Engineer: The surface this nanobody covers on its target, a YybH family protein from Rhodobacterales, spans helices, strands and loops, and mixes aromatic and aliphatic side chains with charged ones.

The target sequence is MSAANFIKDYEAALGTQDWNEVGPLIGEDARIVFSDGSLFEGKLAIQAAYERNFASIEGESYRMENIRWLAESSDTAAYMFDYYWAGYISGKDASGSGRGTAVLVRAKGKWVLIGEQLGPMNK

The starting nanobody is QVQLQESGGGLVQAGGSLTLSCAVSGLTISGYPMGWFRQAPGKEREFVAAIGGSGGNTYYTDSVKGRFTISRDNAKNTVFLQMNSLKPEDTAVYYCAALPRLRHSVVLGPDAAKYWGQGTQVTVSS

Predicted structure:
């Protein structure tokens, strides 16, 4: 399984809005930064944060585009991307975009996310 | 059950300062983005300032940058707006709001807010 295949699996998992699908893709000691600057360290903290996000937006879709590889080897990958999201918040359509950076490692034949930082696009 | 209560509004002369407070009950604000909005007579409610759930990131509409400062005290479950160098154009009812925490965005429009305060009037005389 390639790092590029992980990106597709992660998109699909996020689209379920179900931690049982997302959690297996997240490393135990991962660090994730949300667009608001909040830092979550470790899988339990990340789970709580993701489940709060899933509860805040109904019917969320999320896609990553324009993948820019910073590093790629047999067991490590780092990439930048643009992202686009849409869903329903408090009874109304909402959507937006941003930019992110992610780091993956391959351990015991399985790719997992160990770092991610999201933020706004310029302008 | 969730209540946001603004205070600190009033009448002030141009160039003056006010501090608005928003006390929250029924919701622990730690981890929630919080915001201030305002509505002048005959206008739509507009974004003024927001602060991220961690307290590190702040956002301001252009007309208040450099003059207003949003802050939070999670231990007191309270959000503040320090307003300096006030202008008559700042005259409005100011509302505190709880915003959704999203992984990928800070949503700054009034349509995103789930809980609103009752508002506090700020009047800036020339």
């Amino acid at each position: 399984m390639s790092a590029a295949n992980f990106i597709k699996d992660y998109e699909a998992a996020l689209g379920t809005q179900d931690w049982n699908e997302v959690g297996p893709l997240i490393g135990e000691d991962a660090r994730i930064v949300f667009s608001d600057g909040s830092l979550f360290e470790g899988k339990l903290a990340i789970q709580a944060a993701y489940e709060r996000n899933f509860a805040s937006i109904e019917g969320e879709s999320y896609r990553m585009e324009n993948i820019r590889w910073l590093a790629e080897s047999s067991d490590t990958a780092a990439y930048m991307f643009d992202y686009y999201w849409a869903g329903y918040i408090s009874g109304k359509d909402a959507s937006g975009s941003g930019r992110g950076t992610a780091v993956l490692v391959r351990a015991k034949g399985k790719w997992v996310l160990i770092g991610e930082q999201l933020g706004p696009m310029n302008k | 059950q969730v209540q946001l209560q603004e205070s600190g509004g009033g009448l002030v002369q141009a160039g003056g300062s006010l501090t608005l407070s928003c006390a929250v009950s029924g919701l622990t604000i730690s981890g929630y983005p919080m915001g201030w909005f305002r509505q002048a007579p005959g206008k739509e409610r507009e974004f003024v300032a927001a602060i991220g759930g961690s307290g590190g990131n702040t956002y301001y509409t252009d007309s208040v940058k450099g003059r207003f400062t949003i802050s939070r005290d999670n231990a007191k479950n309270t959000v503040f707006l320090q307003m300096n160098s006030l202008k008559p154009e700042d005259t409005a009812v100011y509302y505190c709001a709880a915003l959704p925490r999203l992984r990928h965005s800070v949503v700054l429009g009034p349509d995103a807010a789930k809980y609103w305060g009752q508002g506090t009037q700020v009047t800036v005389s020339s």

How should I read the outcomes?

Analyst: As predictions: every structure and every change in binding is computed, not measured. Numbering runs sequentially along each chain, with no antibody scheme. Each variant is compared with the parent, the best design up to that point.

Engineer: What does Y32->I do, in the binder's CDR1?

Analyst: Predicted affinity is about the same, so the parent stays. Tyrosine only grazes the target's R52, and isoleucine does likewise. The aromatic ring appears to contribute little in this setting.

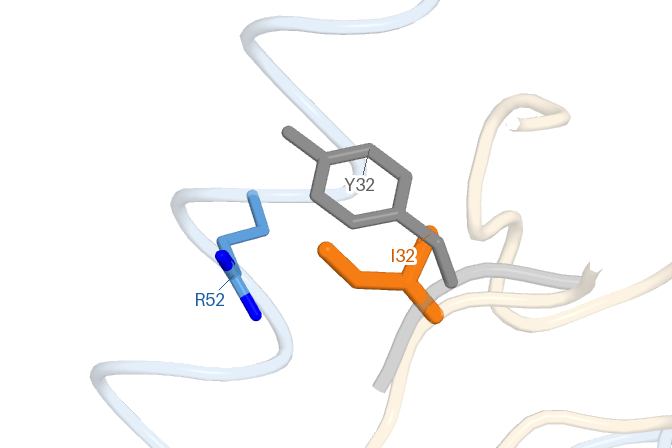
Y32->I beside the target's R52, with the old side chain gray, the new one orange and target residues blue. In every panel, a dashed line is a polar contact in that particular model; a bond that most other predictions lack is treated as absent in the text.

Engineer: And G53->S, in CDR2?

Analyst: Computed binding is essentially unchanged, and glycine is kept. Its backbone hydrogen-bonds to the target's D36. Serine preserves that bond and adds others to D36 and S38. Polar groups must give up water to pair with each other, which may be why the extra bonds bring no net gain.

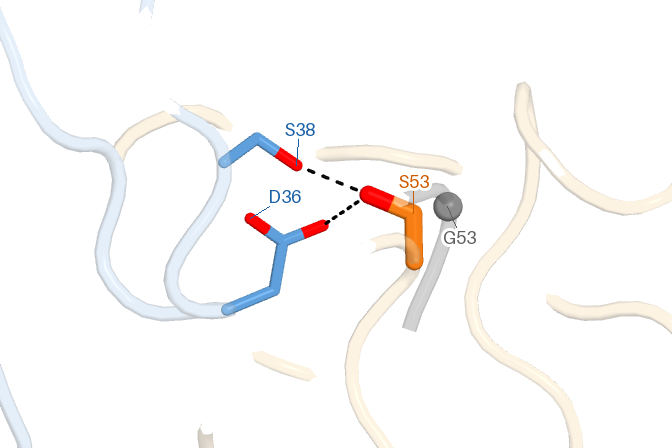
G53->S with the target's D36 and S38.

Engineer: How does L102->A fare, in CDR3?

Analyst: Predicted affinity is lower. Leucine rests against the target's I57, while the alanine variant has no reliably modelled pose. A methyl group is probably too short to maintain that hydrophobic contact.

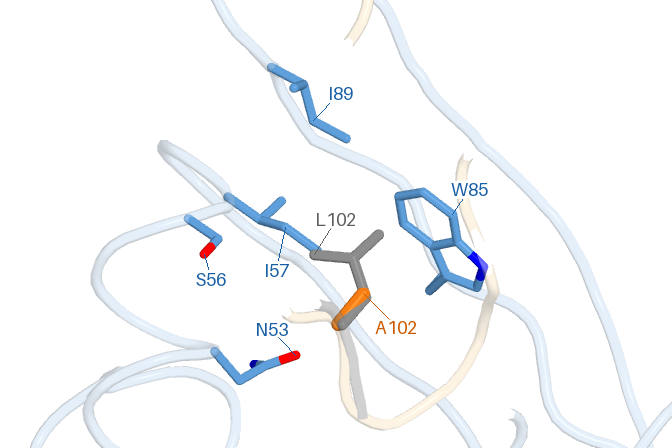
L102->A with the target's N53, S56, I57, W85 and I89.

Engineer: What about the neighboring position, with R103->L?

Analyst: Computed binding goes down sharply. The parent's arginine forms a salt bridge with the target's E116, hydrogen-bonds to Y10 and Y50, and lies against L14, F34, Y50, N53, Y62 and L118. Its backbone also bonds to S35 and N53. The variant's pose is uncertain, but leucine has neither the reach nor the charged tip, so hydrophobic bulk alone seems insufficient.

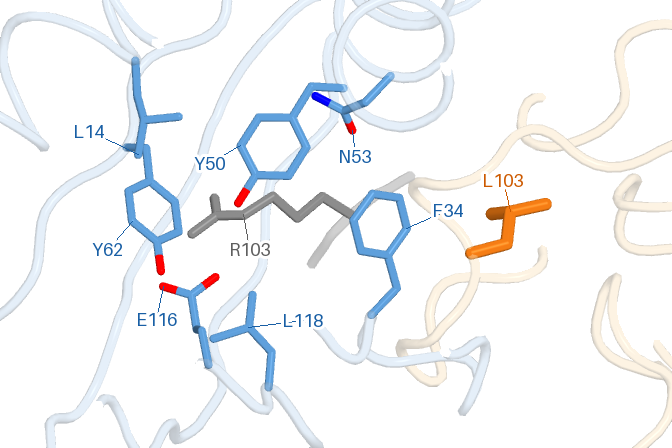
R103->L laid onto the parent's pose, with the target's L14, F34, Y50, N53, Y62, E116 and L118.

Engineer: And R103->P?

Analyst: This mutation is expected to hurt badly. No dependable pose emerges, so the explanation is an inference. Proline removes the long cationic side chain, and it also restricts the backbone and lacks an amide hydrogen, at a position where the parent pairs its backbone with that of the target's S35.

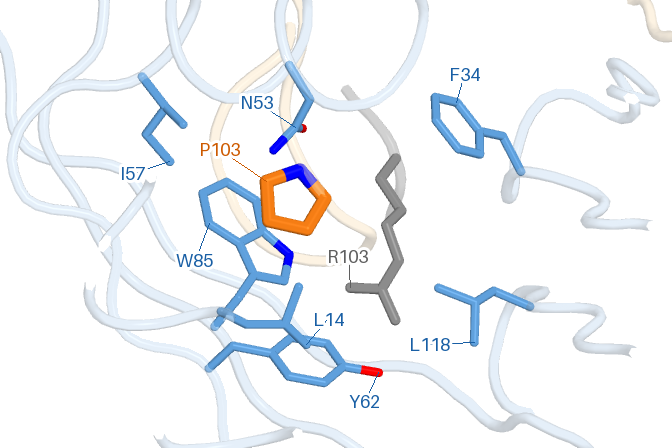
R103->P overlaid on the parent's pose, with the target's L14, F34, N53, I57, Y62, W85 and L118.

Engineer: Back in CDR2, what happens with G53->R?

Analyst: Predicted affinity falls. The variant cannot be placed with confidence, so the fate of the backbone bond to the target's D36 is unknown. Arginine might seem a natural partner for aspartate, but since glycine and serine are both tolerated, the position may simply lack room for a large residue.

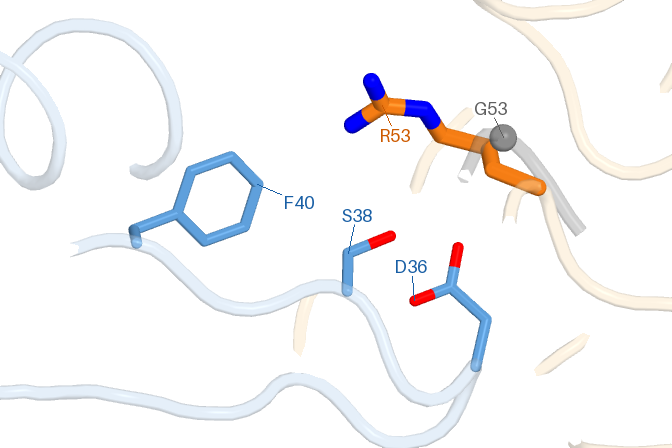
G53->R with the target's D36, S38 and F40.

Engineer: What does L102->Q do in CDR3?

Analyst: Predicted affinity is far lower. There is no trustworthy pose to show what replaces leucine's contact with the target's I57. Glutamine is close to leucine in size but polar, and it fares worse than alanine. Together, the two variants suggest a need for both nonpolar character and enough bulk.

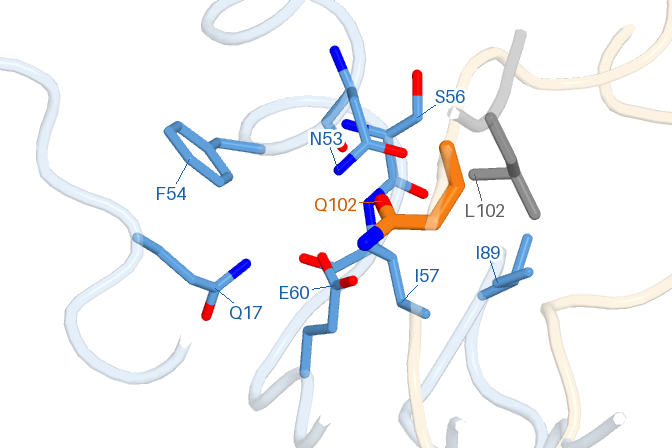
L102->Q laid onto the parent's pose, with the target's Q17, N53, F54, S56, I57, E60 and I89.

Engineer: How about R103->H?

Analyst: Computed binding goes down steeply, and the bound geometry is unresolved. Histidine can form hydrogen bonds, but it is shorter than arginine and mostly uncharged at neutral pH. It probably cannot both span the target's hydrophobic residues and pair with E116. The starting design remains the parent.

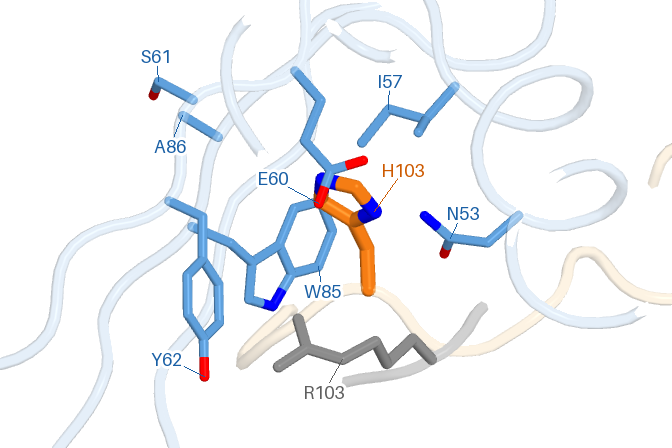
R103->H overlaid on the parent's pose, with the target's N53, I57, E60, S61, Y62, W85 and A86.

Engineer: Further along CDR3, what comes of K114->L?

Analyst: Predicted affinity rises, and this variant becomes the parent. Lysine has no consistent contact with the target, and leucine only brushes its S90. Elsewhere, the binder's L102 gains contact with the target's S56, and its N57 bonds to the backbone of the target's D36 through its own backbone instead of its side chain. The binder's H104 loses a hydrogen bond to the target's W85. These small shifts do not clearly explain the gain.

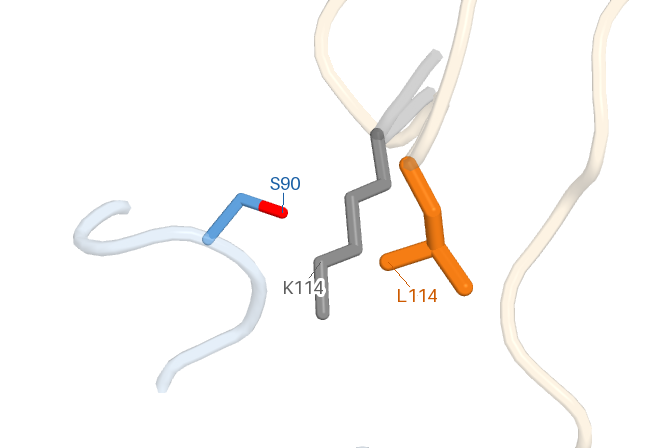
K114->L with the target's S90.

Engineer: With L114 in place, what does G31->D do in CDR1?

Analyst: It is expected to help, and it is carried forward. Glycine hardly reaches the target's R52, whereas aspartate lies against it and forms a salt bridge. Giving that helix arginine an oppositely charged partner is the likely source of the improvement.

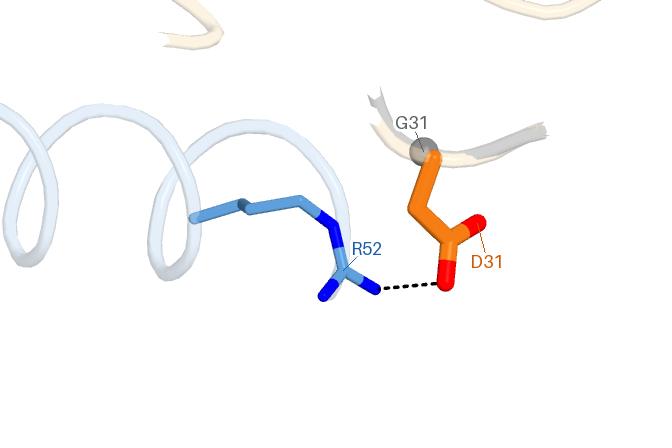
G31->D with the target's R52.

Engineer: And D31->Q at the same position?

Analyst: Computed binding goes down, so aspartate stays. Glutamine still touches the target's R52, but a neutral hydrogen bond replaces the salt bridge. The binder also loses P100's contact with the target's I89 and R101's backbone bond to the target's S56. Since aspartate outperforms both glycine and glutamine, the negative charge seems to matter, although those other losses may contribute.

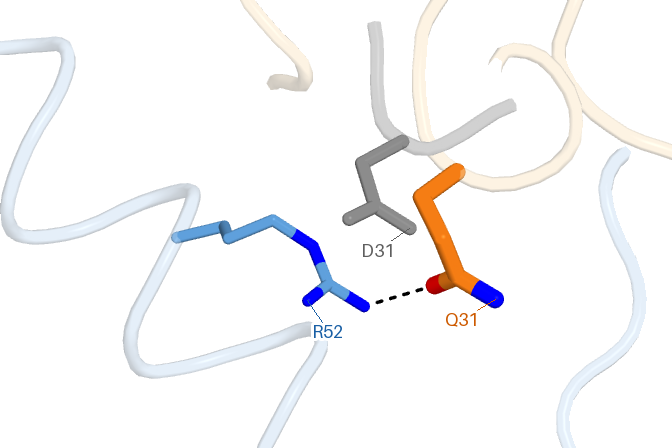
D31->Q with the target's R52.

Engineer: What does R103->P do in CDR3 now that the parent carries D31 and L114?

Analyst: Predicted affinity again falls a long way. In this parent, arginine still bridges to the target's E116, bonds through its backbone to S35 and N53, and lies among the same hydrophobic residues. The proline variant has no reliable pose. The two retained mutations apparently cannot make up for losing this anchor.

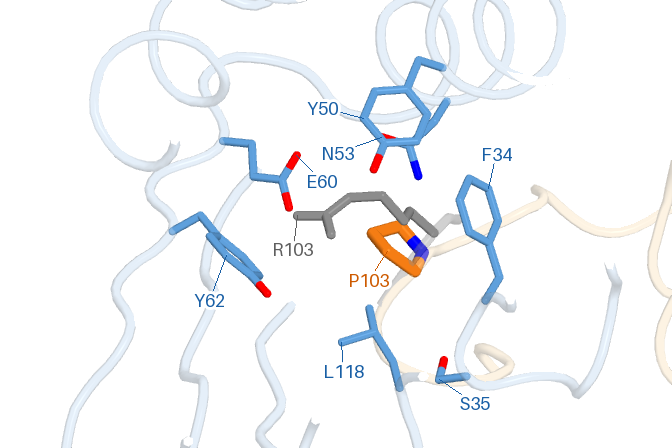
R103->P with the target's F34, S35, Y50, N53, E60, Y62 and L118.

Engineer: How does G52->E fare, in CDR2?

Analyst: It is expected to hurt. Glycine only skims the target's D36, while glutamate presses against it, bringing two negative charges together. The binder's H104 regains its bond to the target's W85, but N57 loses its backbone pairing with the target's D36, and P100 and R101 lose contact with the target's I89 and R52, respectively. Repulsion, crowding or both could be responsible.

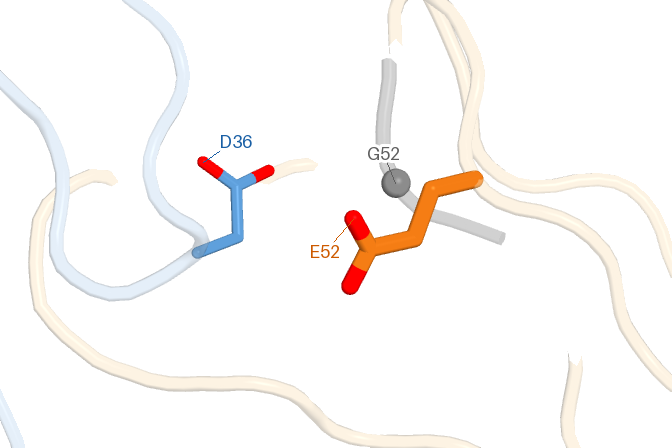
G52->E with the target's D36.

Engineer: And Y59->K, also in CDR2?

Analyst: Predicted affinity is lower, leaving the parent unchanged. Tyrosine lightly touches the target's S35 and D36, whereas lysine finds no lasting contact despite the nearby acid. The bond from the binder's H104 to the target's W85 returns, but N57's backbone pairing is lost, and the binder's Y32 and R101 both stop packing against the target's R52. The tyrosine may help support the surrounding loops, though its own faint contacts explain little.

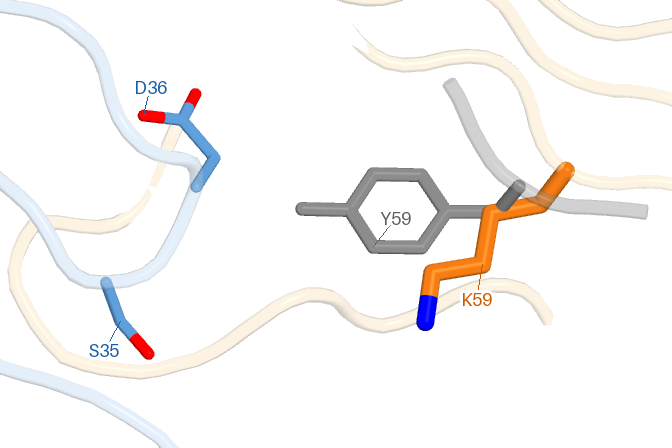
Y59->K with the target's S35 and D36.

Engineer: What about A112->Y, in CDR3?

Analyst: Computed binding goes up by a large margin, and the mutation is kept. Alanine offers only a backbone hydrogen bond to the target's S90. Tyrosine retains it, settles against I89, K92 and A94, and hydrogen-bonds to the backbone of D93. The binder's V107 also gains contact with the target's I89, while R103 stops packing against the target's N53. The ring probably covers nonpolar surface that alanine cannot reach, with the hydroxyl finding a polar partner.

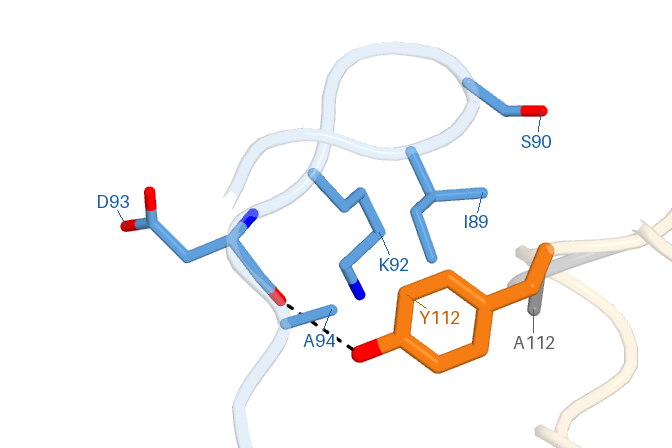
A112->Y with the target's I89, S90, K92, D93 and A94.

Engineer: Which design is best overall?

Analyst: The one carrying G31->D/A112->Y/K114->L. Its predicted affinity is far higher than that of the start, and its interface is modelled with confidence.

Its sequence is QVQLQESGGGLVQAGGSLTLSCAVSGLTISDYPMGWFRQAPGKEREFVAAIGGSGGNTYYTDSVKGRFTISRDNAKNTVFLQMNSLKPEDTAVYYCAALPRLRHSVVLGPDYALYWGQGTQVTVSS

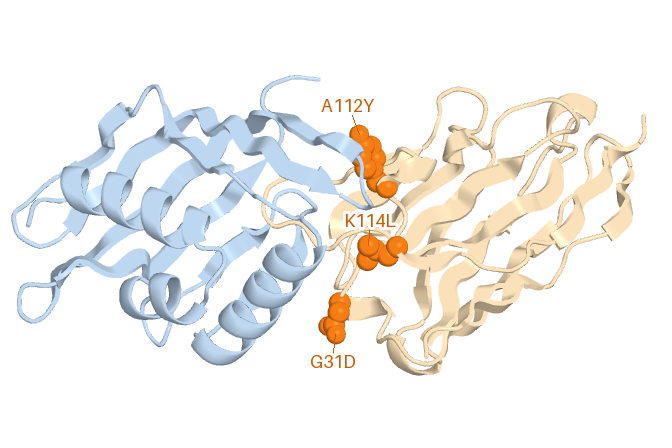
The whole final complex, with the target pale blue, the binder pale orange and side chains that differ from the start as orange spheres.

Engineer: So what does this target want from a binder?

Analyst: The predictions favor an interface carried by CDR3. Position 103 calls for arginine, long enough to lie along the target's L14, F34, Y50, Y62 and L118 and charged to meet E116. Position 102 suits a sizeable nonpolar side chain such as leucine, against the target's I57 and I89, and position 112 suits tyrosine, over the stretch from I89 to A94. The binder's H104 sits among target aromatics and its D111 pairs with the target's K92, though no variant tests either.

Around that core, the predictions favor aspartate at binder position 31, opposite the target's R52, and, for unclear reasons, leucine over lysine at 114. Near the target's D36, they favor glycine at 52, glycine or serine at 53, and tyrosine over lysine at 59. They argue against replacing R103, shrinking L102 or making it polar, and crowding the target's D36 with long charged side chains of either sign.